Substitutions in a nanobody against acyl carrier protein

The target is a bacterial acyl carrier protein, one of a family of small proteins that carry growing acyl chains between enzymes. Its site combines a largely hydrophobic helical surface with a neighbouring loop bearing charged side chains.

Target sequence: MGRKITFEEFRRIIAEELDVDESQVVPEASFVEDLLADSIRLVEMMLRLEEMGITIPVDVAWEVRTVGDAYRFYAEQVGGRTGP

Starting nanobody: EVQLVESGGGVVQPGRSLRLSCAASGFTLSKDEMHWVRQAPGKGLEWIGNIDKGGTKNYNPSLKSLVTISRDDSTNTLYLQMNSLRAEDTAIYYCARLDFDDGDGGGSIFMLSWGKGTLVTVSS

Residues are numbered sequentially along each chain, not by an antibody scheme. Initially, the nanobody's CDR3 lies against both helix and loop, while its framework residues Leu45 and Trp47 cover target Leu47. All structures and binding effects here are computed predictions, with no laboratory measurement behind them.

1. The first variant is I109S+M111S, in CDR3, where Ile109 rests against target Glu63, Val64 and Arg65, and Met111 grazes target Trp62. The pair is predicted to strengthen binding and becomes the baseline. Ser109 still meets target Glu63 and Arg65, Ser111 settles against target Ala61 and Trp62, and the binder's Gly106 backbone hydrogen-bonds to that arginine. Smaller side chains may let the two loops fit together better.

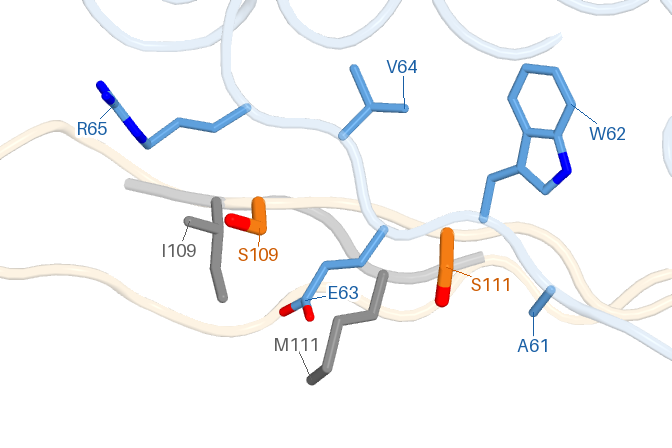
I109S+M111S beside target Ala61 through Arg65, with old side chains gray, new ones orange and target residues blue. Dashes in these pictures mark polar contacts in a single prediction; a bond that most other predictions lack is treated as absent in the text.

2. In K57T+F100I+G107Y, Lys57 has no lasting contact, Phe100 touches target Val32 and Leu42, and Gly107 skims target Glu33 and Arg65. Binding is predicted to strengthen, so all three substitutions are kept. Thr57 stays unengaged, Ile100 meets target Ser39, and Tyr107 lies against target Arg65. An aromatic ring suits arginine's flat charged group, although its contribution is not isolated here.

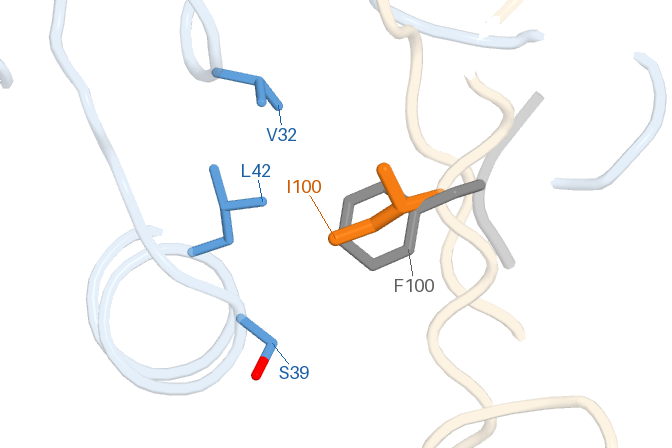
F100I with target Val32, Ser39 and Leu42.

3. N58G+G106E+L112G replaces Asn58, which touches target Ile40, Gly106, which brushes target Glu33, and Leu112, which covers target Met46. This variant is predicted to weaken binding greatly and is dropped. It cannot be placed reliably on the target. The glycines plausibly remove useful packing, and the glutamate may be repelled by the acidic surface.

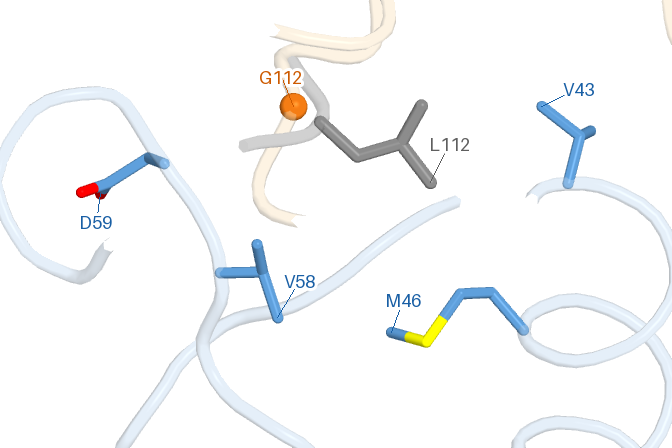
L112G, overlaid on the earlier design's pose, with target Val43, Met46, Val58 and Asp59.

4. D99A+G105D moves a negative charge along CDR3: Asp99 sits near the likewise negative target Glu63, while Gly105 has no stable partner. The move is predicted to strengthen binding and joins the baseline. Ala99 makes no lasting contact, and Asp105 forms a salt bridge with target Arg65. Relieved repulsion, added attraction or both could be responsible.

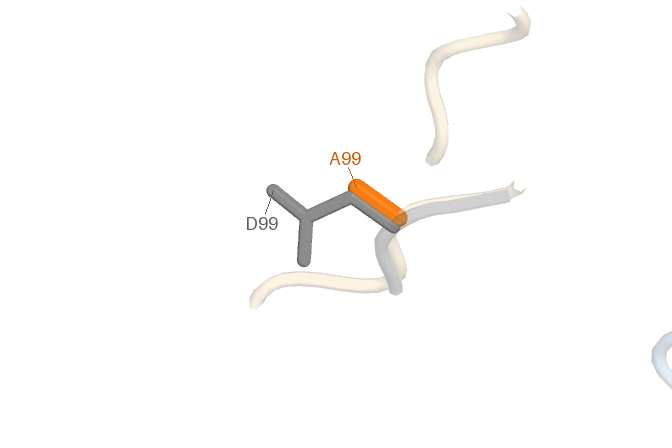
D99A, with no target residue near enough to show.

5. D105I+G106D alters the aspartate paired with target Arg65 and the glycine grazing target Glu33. Predicted binding weakens sharply, and the baseline stands. Neither new residue holds a contact, suggesting that an acid one position along cannot replace the lost salt bridge.

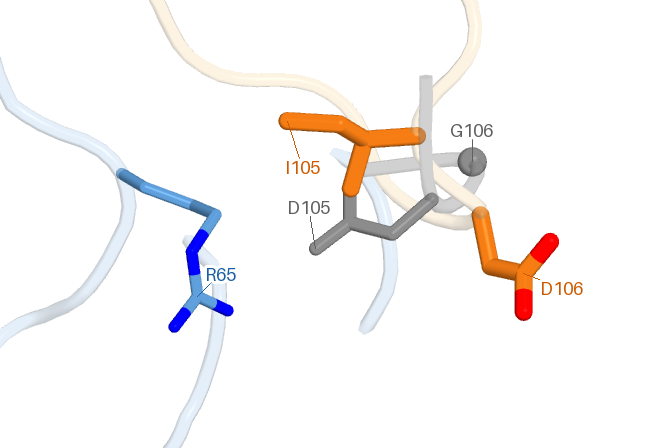
D105I+G106D with target Arg65.

6. E33D+Y107G+S109P spans CDR1 and CDR3. Binder Glu33 hydrogen-bonds to target Ser39, Tyr107 lies across target Ser30, Glu33 and Arg65, and Ser109 hydrogen-bonds to target Glu63. The combination is predicted to weaken binding severely and is discarded. No dependable bound arrangement emerges; losing the ring and constraining the backbone with proline may both disturb CDR3.

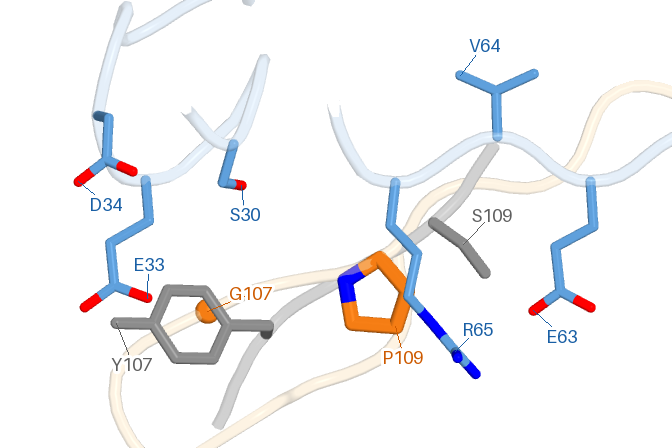
Y107G+S109P with target Ser30, Glu33, Glu63 and Arg65.

7. G106H+F110R changes the glycine beside target Glu33 and the phenylalanine nestled among target Phe31, Leu42, Met46 and Val64, whose backbone also bonds to that valine's. A large weakening of binding is predicted, leaving the baseline unchanged. The variant's placement is uncertain, but putting a charge into this hydrophobic pocket is probably costly.

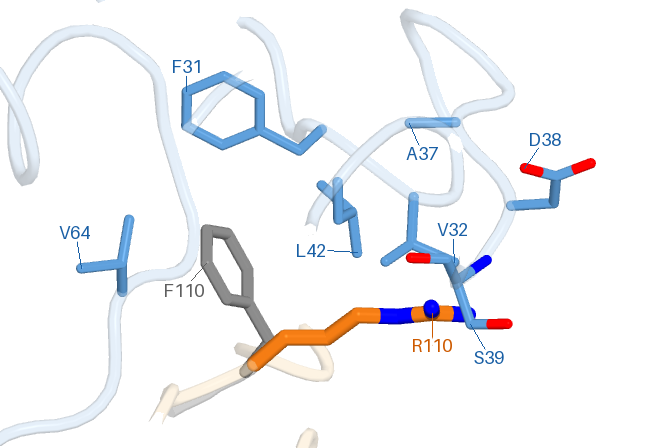
F110R, superimposed on the earlier design's pose, with target Phe31, Val32, Leu42 and Val64.

8. With Y107K+S111F, the outgoing tyrosine covers target Ser30, Glu33 and Arg65, and the serine just reaches target Glu63. The variant is predicted to weaken binding markedly and is set aside. Lys107 keeps target Ser30 and bonds to the target's Glu28 backbone but leaves the arginine, which may repel it. Phe111 reaches target Val60 and Ala61, apparently without compensating.

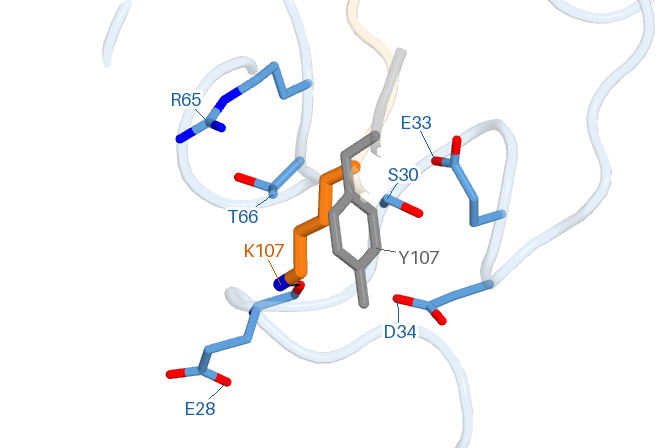
Y107K with target Glu28, Ser30, Glu33 and Arg65.

9. N58S+S108M replaces Asn58, against target Ile40, and Ser108, which touches target Val32 and hydrogen-bonds to target Glu33 through both backbone and side chain. Binding is predicted to weaken greatly, so neither is kept. Ser58 loses its contact, while Met108 retains packing without the hydrogen bonds. Either loss could matter.

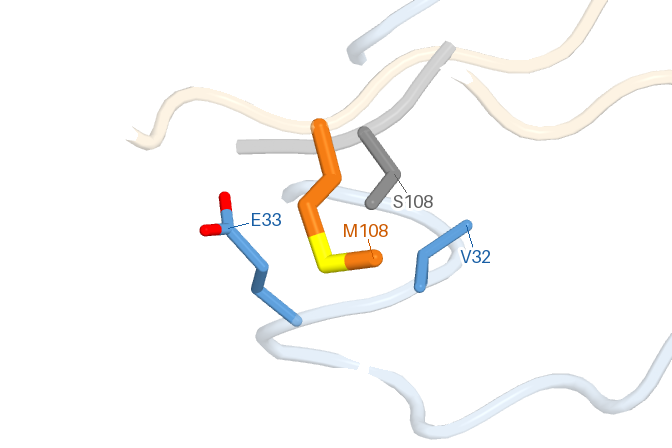
S108M with target Val32 and Glu33.

10. S111Y+L112Y puts rings where Ser111 brushes target Glu63 and Leu112 meets target Met46. It is predicted to weaken binding substantially and is rejected. Tyr111 touches target Glu63, and Tyr112 spreads over target Val43, Met46 and Ile56, adding a backbone bond to target Trp62. However, binder Ser109 loses its hydrogen bond, so the extra bulk may displace neighbouring interactions.

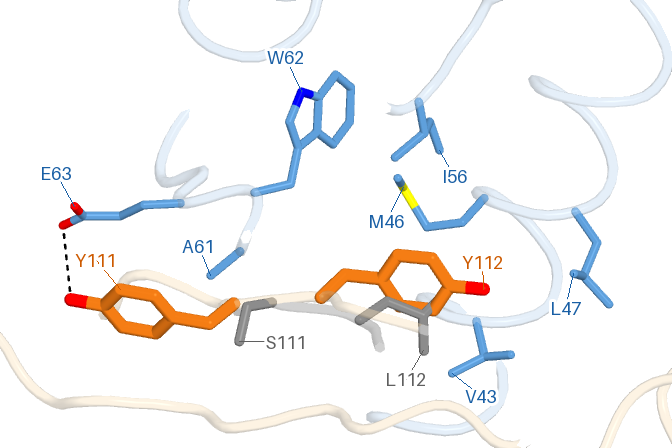
S111Y+L112Y with target Val43, Met46, Ile56, Trp62 and Glu63.

11. L98I+S108M changes Leu98, against target Ser39 and Val43, along with the serine bonded to target Glu33. Predicted binding is much weaker, and the baseline stays. Ile98 keeps the same partners, whereas Met108 again loses the hydrogen bonds. The repetition casts suspicion on methionine, though both Met108 variants also separate binder Leu45 from target Glu51.

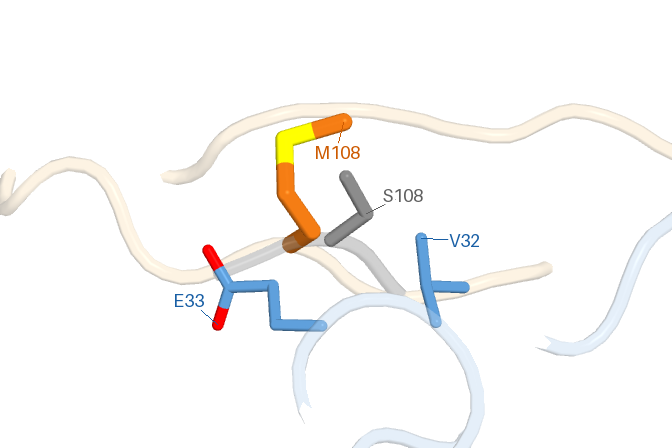
S108M beside target Val32 and Glu33.

12. In S109N+L112H, Ser109 bonds to target Glu63 and touches target Arg65, while Leu112 rests on target Met46. The pair is predicted to weaken binding sharply and is not retained. Those contacts survive, and His112 adds target Val58, so contacts alone do not explain the result. Polar histidine may suit this greasy patch poorly.

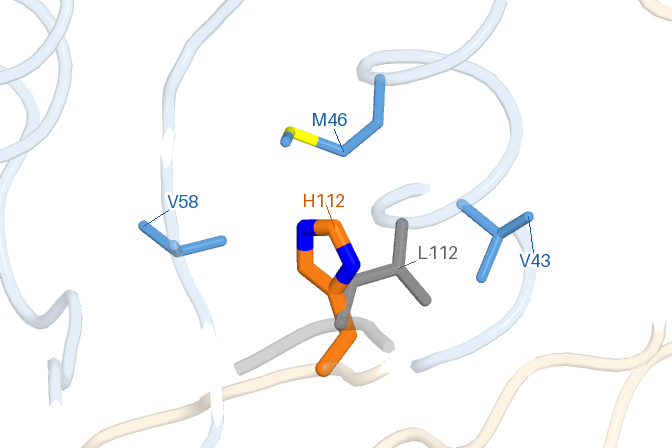
L112H with target Val43, Met46 and Val58.

13. S108T+L112Y replaces the serine at target Val32 and Glu33 and the leucine at target Met46. This is predicted to weaken binding greatly, and the baseline holds. Thr108 preserves the hydrogen bonds and Tyr112 adds target Val43, but binder Phe110 loses target Met46. The tyrosine may be crowding that phenylalanine.

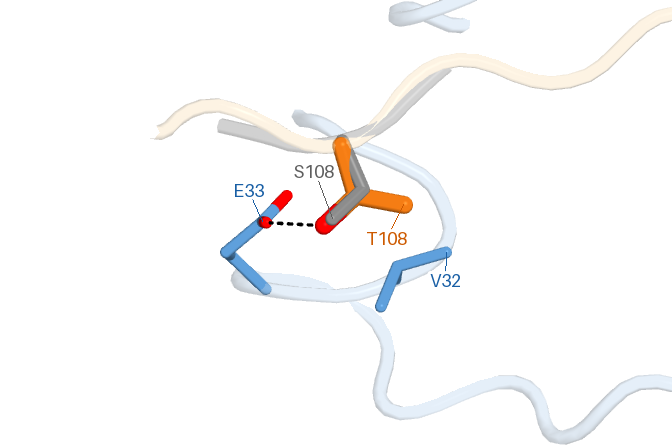
S108T with target Val32 and Glu33.

14. E33A+D102K removes two binder acids: Glu33, hydrogen-bonded to target Ser39, and Asp102, which has no regular partner. The variant is predicted to strengthen binding and becomes the baseline. Ala33 only grazes target Ser39, binder His35 takes over the hydrogen bond, and Lys102 remains free. Carrying less negative charge probably helps against this acidic target.

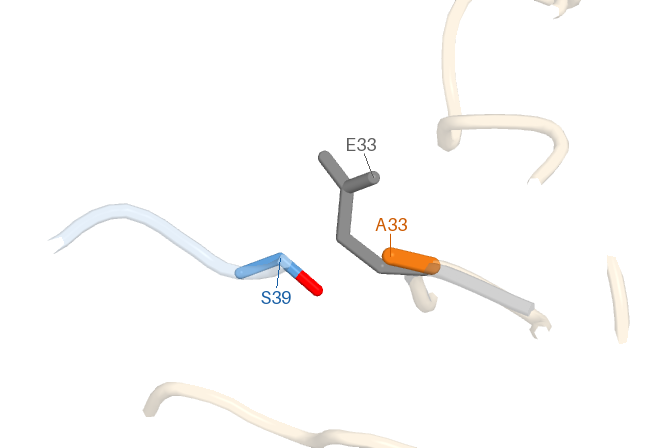
E33A with target Ser39.

15. F110L+L112G shrinks Phe110, in the target's hydrophobic pocket, and Leu112, on target Met46. Binding is predicted to weaken severely, so both are dropped. The nanobody shifts, and although Leu110 keeps the backbone bond to target Val64, neither new residue reaches target Met46. The smaller residues likely underfill this surface.

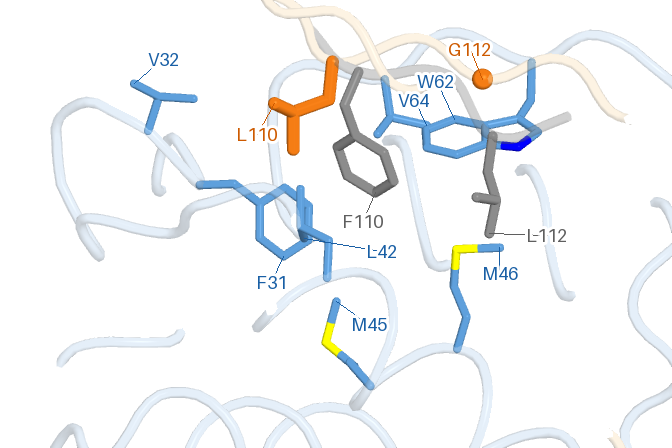
F110L+L112G with target Phe31, Leu42, Met46, Trp62 and Val64.

16. L98M+S109F+S111M changes Leu98, on target Ser39, Leu42 and Val43, Ser109, at target Glu63 and Arg65, and Ser111, now against target Asp59. The set is predicted to weaken binding greatly and is not adopted. Met98 keeps its partners, Phe109 loses the hydrogen bond to target Glu63, and Met111 moves onto that glutamate. Bulk again seems ill suited to this loop.

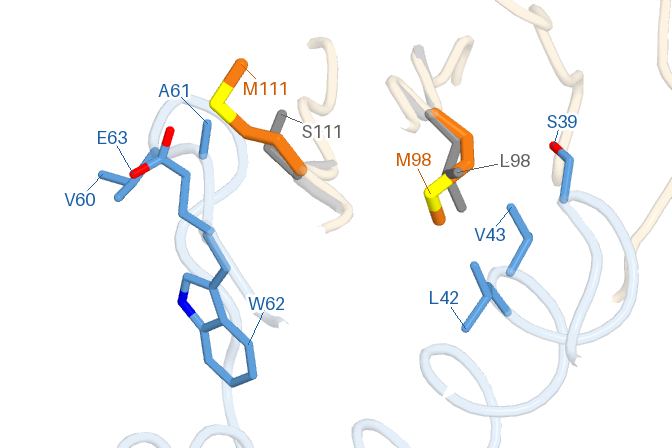
L98M+S111M with target Ser39, Leu42, Val43 and Glu63.

The best design is variant 14, carrying E33A+K57T+D99A+F100I+D102K+G105D+G107Y+I109S+M111S, and it is predicted to bind far more strongly than the starting nanobody.

Final sequence: EVQLVESGGGVVQPGRSLRLSCAASGFTLSKDAMHWVRQAPGKGLEWIGNIDKGGTTNYNPSLKSLVTISRDDSTNTLYLQMNSLRAEDTAIYYCARLAIDKGDDGYSSFSLSWGKGTLVTVSS

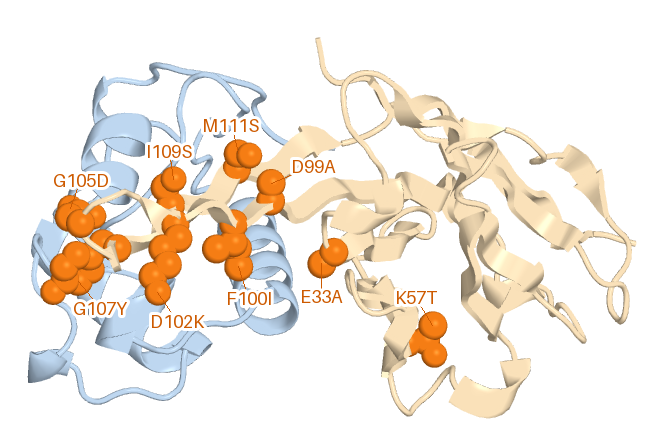
The final complex, with the target pale blue, the binder pale orange and substituted side chains as orange spheres.

The predictions favor a hydrophobic centre: binder Phe110 among target Phe31, Leu42, Met46 and Val64, flanked by binder Leu98 and Leu112, with framework Leu45 and Trp47 further along the helix. Around it, they favor an aromatic residue at binder position 107 and an acid at 105, both facing target Arg65. Small serines suit binder positions 108, 109 and 111, the first two hydrogen-bonding to target Glu33 and Glu63 respectively.

They disfavor arginine or a smaller side chain at binder position 110, glycine or rings at 112, bulk at the serines, and surplus acids at 33, 99 and 102. Because every variant combines substitutions, each of these single-position preferences remains an inference.